# A nanobody against a Novosphingobium DUF4376 domain-containing protein

Target sequence: MAHIFHIEREGHGGDPQPISLPEWTEVVARVEGVRMAHGDACAINPLTEDRIVIPNRGGDVELFRPDCQQWMRALWWTPEGTVRFAAPATDEDPVVQTAKVLAAQLEARVVDDDGRVYN

Starting nanobody: EVQLVESGGGLVQTGGSLRLSCTASGSISSLEFVGWYRQVPGTQYELVAGIDRDGLTYYEDSVKGRFTISRDNAKNTLYLQMNSLKPEDTGMYYCAGGLGYFQLSSWGQGTQVTVSS

The predicted pose of the binder on its target:
Amino acid sequence: MAHIFHIEREGHGGDPQPISLPEWTEVVARVEGVRMAHGDACAINPLTEDRIVIPNRGGDVELFRPDCQQWMRALWWTPEGTVRFAAPATDEDPVVQTAKVLAAQLEARVVDDDGRVYN
Amino acid sequence: EVQLVESGGGLVQTGGSLRLSCTASGSISSLEFVGWYRQVPGTQYELVAGIDRDGLTYYEDSVKGRFTISRDNAKNTLYLQMNSLKPEDTGMYYCAGGLGYFQLSSWGQGTQVTVSS
Repeated sequence: MAHIFHIEREGHGGDPQPISLPEWTEVVARVEGVRMAHGDACAINPLTEDRIVIPNRGGDVELFRPDCQQWMRALWWTPEGTVRFAAPATDEDPVVQTAKVLAAQLEARVVDDDGRVYN
Repeated sequence: EVQLVESGGGLVQTGGSLRLSCTASGSISSLEFVGWYRQVPGTQYELVAGIDRDGLTYYEDSVKGRFTISRDNAKNTLYLQMNSLKPEDTGMYYCAGGLGYFQLSSWGQGTQVTVSS
């Protein structure tokens, strides 16, 4: 089962074509339902119930979740020039369709960790 | 579910070194991201160092050059080598991992690091 999905770009001959942080930022600004996250992420340690601060390294993106009416972190950019997000929890999760829109703007593809391409 | 158990904490003098270990009950390679988080007294937990499945490493600015994270998938173990320790490094250190550095699903119970003057 695929656990992680990628937005990645390849040139001629299959060479990686990195997505830059400025490109990522610009595309996110144009697509509805996503926005650049500001500040660090927070999580709750389930063993201690403490809040955990997870530094934003740049390029974290929030996705609007209609089911709970909240913006939630969903995608993150990596220094290798790829974007990653977790596999959708349900078929109604908008993340894959939104990722396809983002990928189209970047001339990139959505691929899972089993190598399947999502057009 | 992957269970994580930390070890290697203890008392050390300023300038000393410690090596933390985090051993997984299942395959540690099933975690896309795994890292060390610390709670400094009076603060929230923060990512100290992390490593993803591709081997890309992440460090808090205050530990760069002093701490080294590594992963041995054959031993199901994550390591944090901590050199040139300072009193400010004192805290409870947790190993945690999951699908991404903010989507954590597995946690340890922590190991105490105390750095004396």

The site consists mostly of strands and their adjoining loops. The binder's framework lies along target residues Asn45 to Pro55, pairing backbones with Arg51 and Val53. CDR3 covers the target's Ile54 and Trp76, while CDR1 and CDR2 face its Ile4, Arg84 and Asp113. Numbering is sequential along each chain and follows no antibody scheme.

Every structure and effect described here is computed, with no input from binding measurements. Each step modifies the incumbent, the best design so far, and is compared with it.

## Around Trp76 and the target's N-terminus

Step 1, L56F+Y58E+Y101L, gives a predicted gain and becomes the incumbent. In CDR2, Phe56 rests on target Thr78 and Arg84, where leucine only grazed the surface, and Glu58 trades tyrosine's contacts with target Arg57 for a hydrogen bond to Trp76. In CDR3, Leu101 still covers target Ile54 and Trp76 but gives up the Arg57 contact and a hydrogen bond to Asp60. The credit cannot be divided among the three.

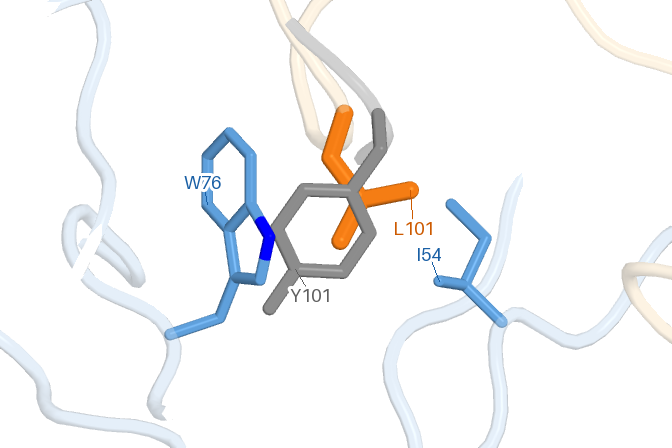
Y101L beside target Ile54 and Trp76, with the old side chain gray, the new one orange and target residues blue. Each close-up shows one of several predicted models, with close polar atoms joined by dashes; the text counts only contacts that most of the models share.

Step 2, E32A, makes the modelled interaction much stronger and is kept. In the incumbent, this CDR1 glutamate lies against target Ala2, His3 and Ile4, close to the like charge of Asp113. Alanine retains the Ile4 contact, and binder Arg53 gains a hydrogen bond to the target's Ala2 backbone. Relief of charge repulsion is a likely cause.

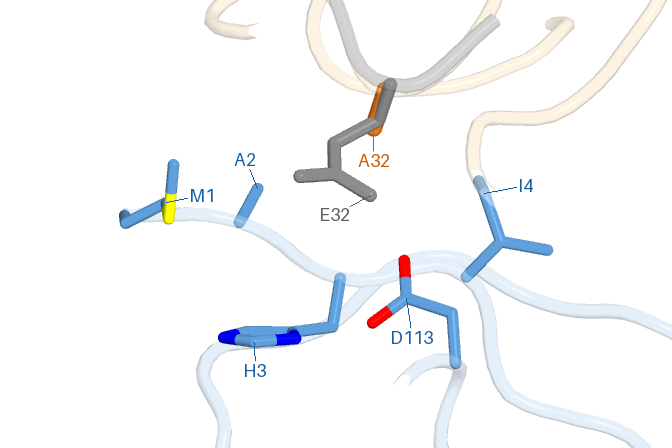
E32A with target Met1, Ala2, His3, Ile4 and Asp113.

## CDR2, Arg84 and the neighboring CDR3 patch

With D54K in step 3, predicted affinity decreases. Binder Asp54 forms a salt bridge with target Arg84, whereas lysine only touches target Asp113. Binder Glu58 takes up a bridge to Arg84, but Phe56 loses its hold on that residue and Thr78. A positive charge near the arginine may unsettle this cluster.

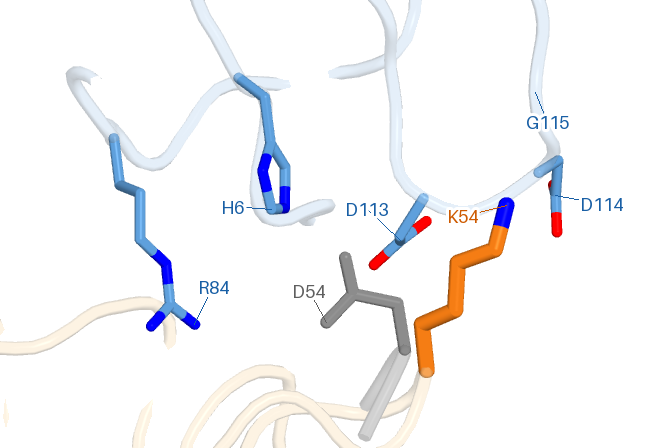
D54K with target His6, Arg84, Asp113, Asp114 and Gly115.

Step 4, F56K, brings a large predicted loss. The binder's ring spans target Thr78, Glu80 and Arg84, and lysine reaches only Arg84. It probably suffers both from lacking a broad, flat face and from putting positive charge beside arginine.

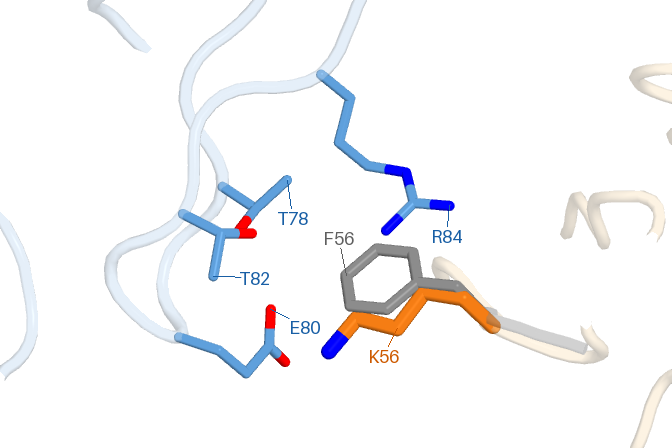
F56K with target Thr78, Glu80, Thr82 and Arg84.

R53Q+L101V+F102E, step 5, is strongly disfavored by the calculation, which finds no reliable binding arrangement. New contacts therefore cannot be read. In the incumbent, Arg53 bridges to target Asp113, Leu101 covers Ile54 and Trp76, and Phe102 nestles among Ala41, Ile54, Asp60, Arg73, Ala74 and Trp76. Burying glutamate there beside Asp60 is plausibly costly, though no variant tests it alone.

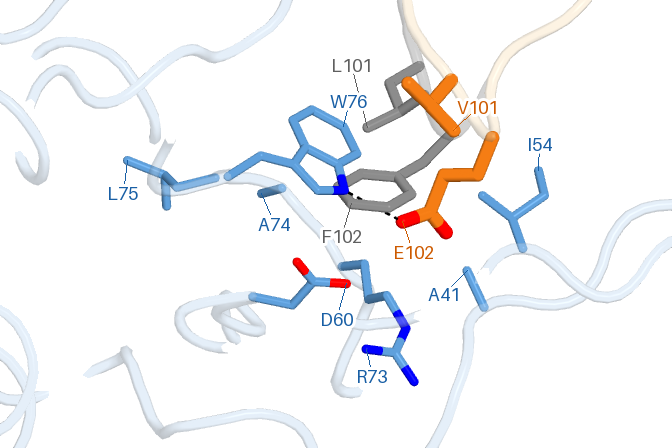
F102E and L101V with target Ala41, Ile54, Asp60, Arg73, Ala74, Leu75 and Trp76.

In step 6, D52E+D54V+L101H, the modelled interaction gets weaker. Binder Glu52 keeps aspartate's salt bridge to target Arg84 and adds packing against it, but Val54 cannot form the second bridge. His101 loses target Ile54, and binder Glu58 loses its bond to Trp76. These losses may outweigh the added contact.

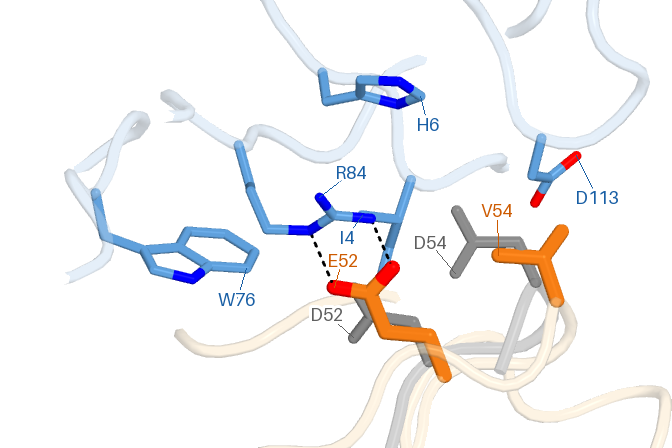
D52E and D54V with target Ile4, His6, Trp76, Arg84 and Asp113.

Step 7, R53N, leaves predicted affinity about level, and the incumbent keeps Arg53. Asparagine preserves the hydrogen bond to the target's Ala2 backbone while losing the salt bridge to Asp113. That bridge apparently adds little net benefit.

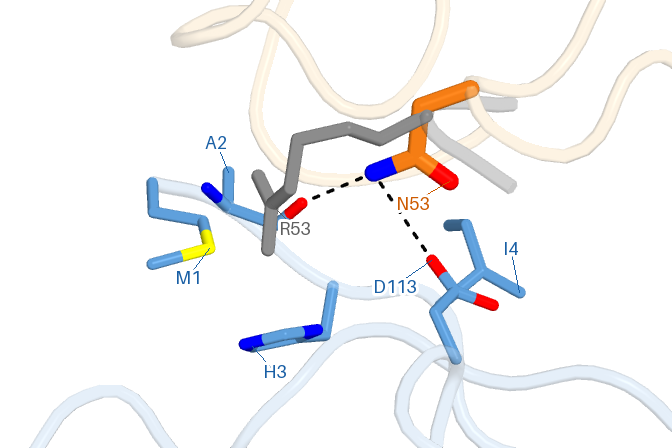
R53N with target Met1, Ala2, His3, Ile4 and Asp113.

Step 8 tries D52E alone, and the predicted gain makes it the new incumbent. Both acids touch target Ile4 and bridge to Arg84, but glutamate's extra methylene seems to let it lie against the arginine too. Binder Ala32 also gains target Ala2 and His3, and binder Arg53 bridges to Asp114. This points to D54V, L101H or both as the liability in step 6.

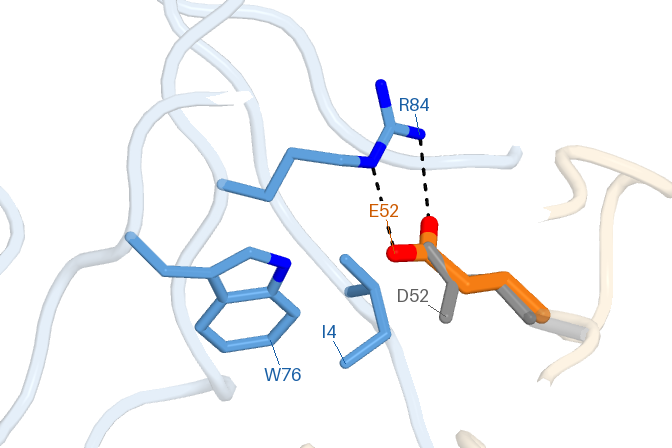
D52E with target Ile4, Trp76 and Arg84.

For L101N, step 9, predicted affinity decreases sharply. Asparagine still touches target Trp76 but leaves Ile54, and binder Glu58 again loses its bond to Trp76. A polar amide is probably a poor cover for this hydrophobic pair.

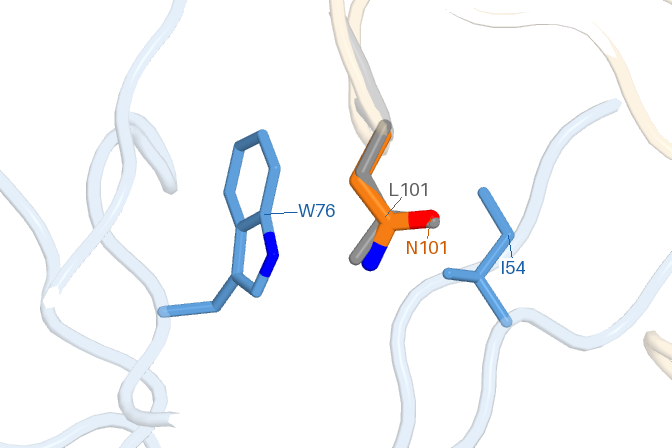
L101N with target Ile54 and Trp76.

Step 10, E52L, is disfavored by the calculation. Leucine keeps target Ile4 and reaches Trp76, but forfeits the packing and salt bridge with Arg84. Binder Ala32 and Arg53 also lose contacts at the target's N-terminus. Hydrophobic contact seems unable to replace the charge pair.

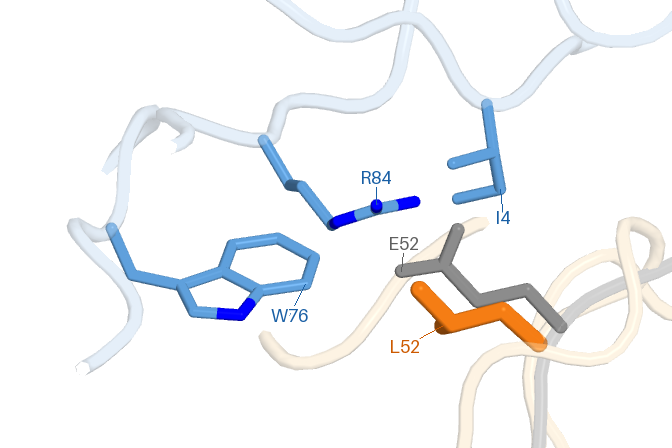
E52L with target Ile4, Trp76 and Arg84.

## CDR1 and the loops bordering the site

The modelled interaction gets stronger with step 11, F33Y+D54S+L99R, and all three replacements are carried forward. Tyr33 in CDR1 meets target Trp76, where phenylalanine had no persistent contact. In CDR3, Arg99 replaces a loosely touching leucine, hydrogen-bonds to the target's Ala87 backbone and lies on Ala89. Binder Ser54 still touches target Asp113 but drops the Arg84 bridge, so that bridge is dispensable in this combination. No replacement is isolated.

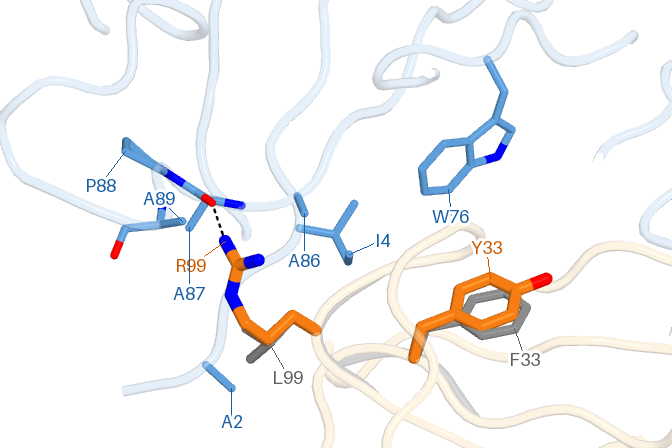
L99R and F33Y with target Ala2, Ile4, Trp76, Ala86, Ala87, Pro88 and Ala89.

Step 12, S30K+A32K+F56Y, produces a predicted loss. Binder Lys30 finds no lasting partner, where serine grazed target Ala2. Lys32 hydrogen-bonds to target His3 but loses Ala2, and binder Arg53 loses its bond to that residue's backbone. Tyr56 retains the ring's packing and adds a hydrogen bond to target Glu80. Crowding at the target's N-terminus may outweigh the new bonds.

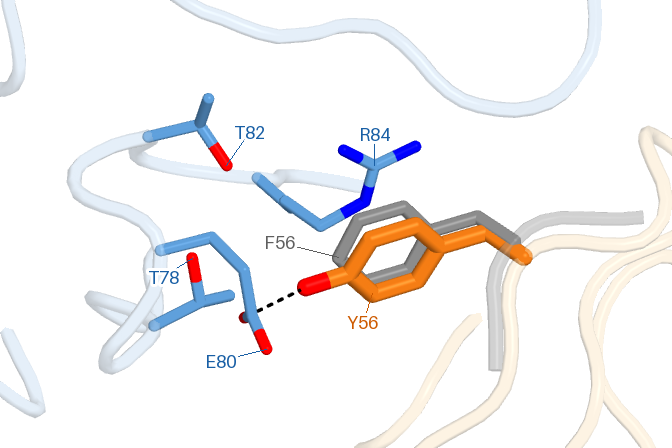
F56Y with target Thr78, Glu80, Thr82 and Arg84.

A32V+F56Y+G100R in step 13 brings a large predicted loss, with no trustworthy model of the complex. In the incumbent, Ala32 fits against target residues Ala2 to Ile4, Gly100 skims Ile4 and Ala86, and Phe56 covers Thr78 and Arg84. Added bulk near Ile4, or lost glycine flexibility in CDR3, could be responsible.

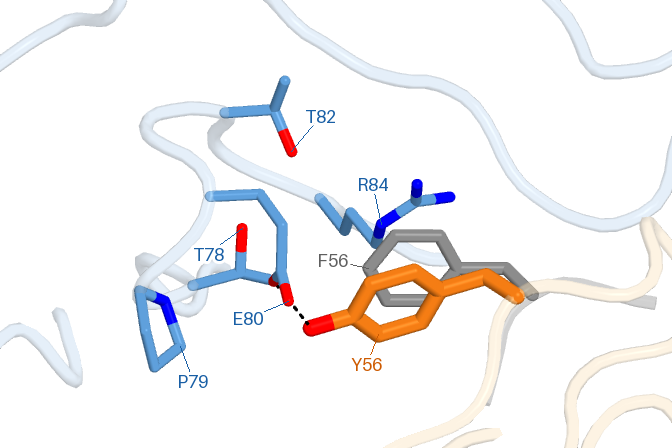
F56Y with target Thr78, Pro79, Glu80, Thr82 and Arg84.

Step 14, A32E+E52D+L101Y, restores three starting residues, and the modelled interaction gets much weaker. Binder Glu32 again sits near target Asp113, while Asp52 keeps the Arg84 bridge but loses the packing. Both agree with steps 2 and 8. Tyr101 keeps target Ile54 and Trp76 and adds a hydrogen bond to the Pro55 backbone, so its own effect is unclear.

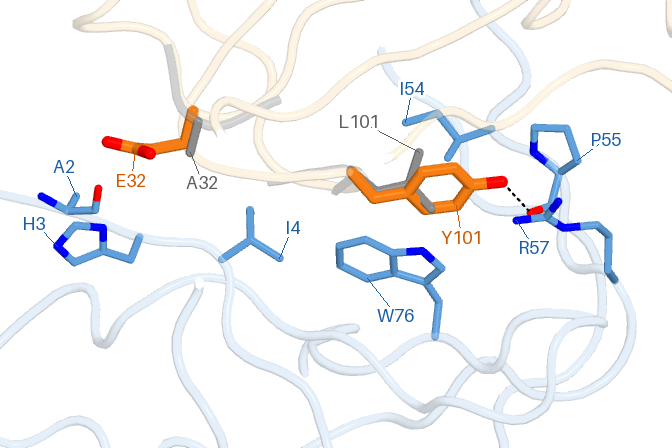
A32E and L101Y with target Ala2, His3, Ile4, Ile54, Pro55, Arg57 and Trp76.

Predicted affinity decreases in step 15, S29Y+F56Y+Y59I. Binder Tyr29 makes no stable contact, where serine brushed target Ala2. Tyr56 bonds to target Glu80 and keeps Arg84 but slips off Thr78, and Ile59 loses the backbone hydrogen bond that tyrosine made with target Arg57. F56Y has now appeared in three disfavored combinations, though never alone.

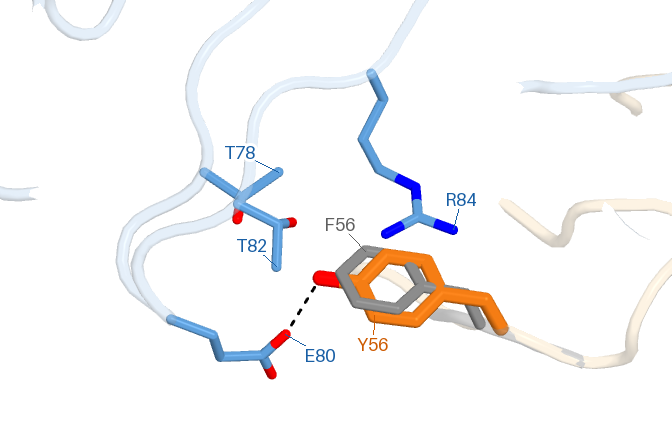
F56Y with target Thr78, Glu80, Thr82 and Arg84.

Step 16, S54K+R99N+L101F, yields a predicted loss. Binder Lys54 adds a salt bridge to target Asp114, and Phe101 covers Ile54 and Trp76 as leucine does. Asn99, however, no longer reaches target Ala87 or Ala89, and binder Ala32 and Arg53 lose their contacts with Ala2. The shorter reach at 99 is one possible cause, and lysine at 54 was already disfavored in step 3.

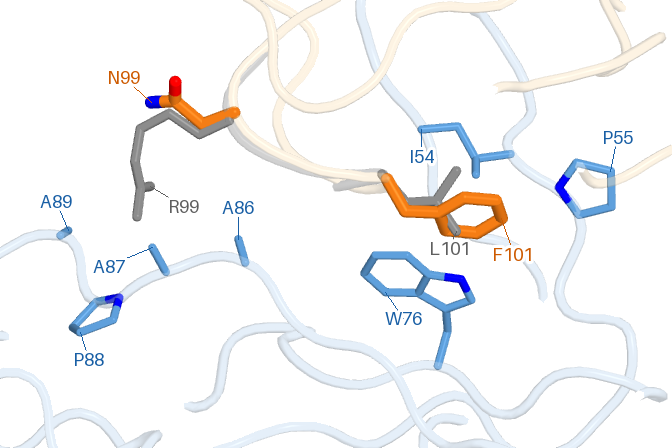
R99N and L101F with target Ile54, Pro55, Trp76, Ala86, Ala87, Pro88 and Ala89.

## The whole interface

The best design comes from step 11 and carries E32A+F33Y+D52E+D54S+L56F+Y58E+L99R+Y101L. Its interface is modelled with confidence and shows a large predicted gain over the start.

Final nanobody: EVQLVESGGGLVQTGGSLRLSCTASGSISSLAYVGWYRQVPGTQYELVAGIERSGFTEYEDSVKGRFTISRDNAKNTLYLQMNSLKPEDTGMYYCAGGRGLFQLSSWGQGTQVTVSS

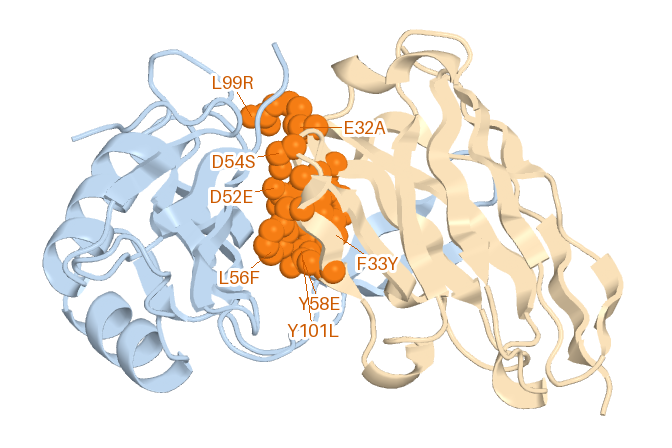
The final complex, with the target pale blue, the binder pale orange and side chains that differ from the start as orange spheres.

The predictions favor hydrophobic cover for target Ile54 and Trp76, supplied by binder Leu101 and Phe102. At target Arg84 they favor glutamate at binder position 52, combining charge pairing with packing, and phenylalanine at 56. Position 32 does best with small, neutral alanine against the target's N-terminus, while 53 accepts arginine or asparagine, both of which bond to the Ala2 backbone.

Binder Tyr33, Ser54, Glu58 and Arg99 are supported only as parts of combinations. Framework residues Tyr45, Leu47 and Trp107 hold the target's Ala43 to Val53 stretch, but are never varied.

The clearest things to avoid, by these predictions, are an acid at binder position 32, lysine at 54 or 56, loss of the acid at 52, and a small polar residue such as asparagine at 101. Glutamate at 102 and added bulk at 32 or 100 are also suspect, on weaker evidence.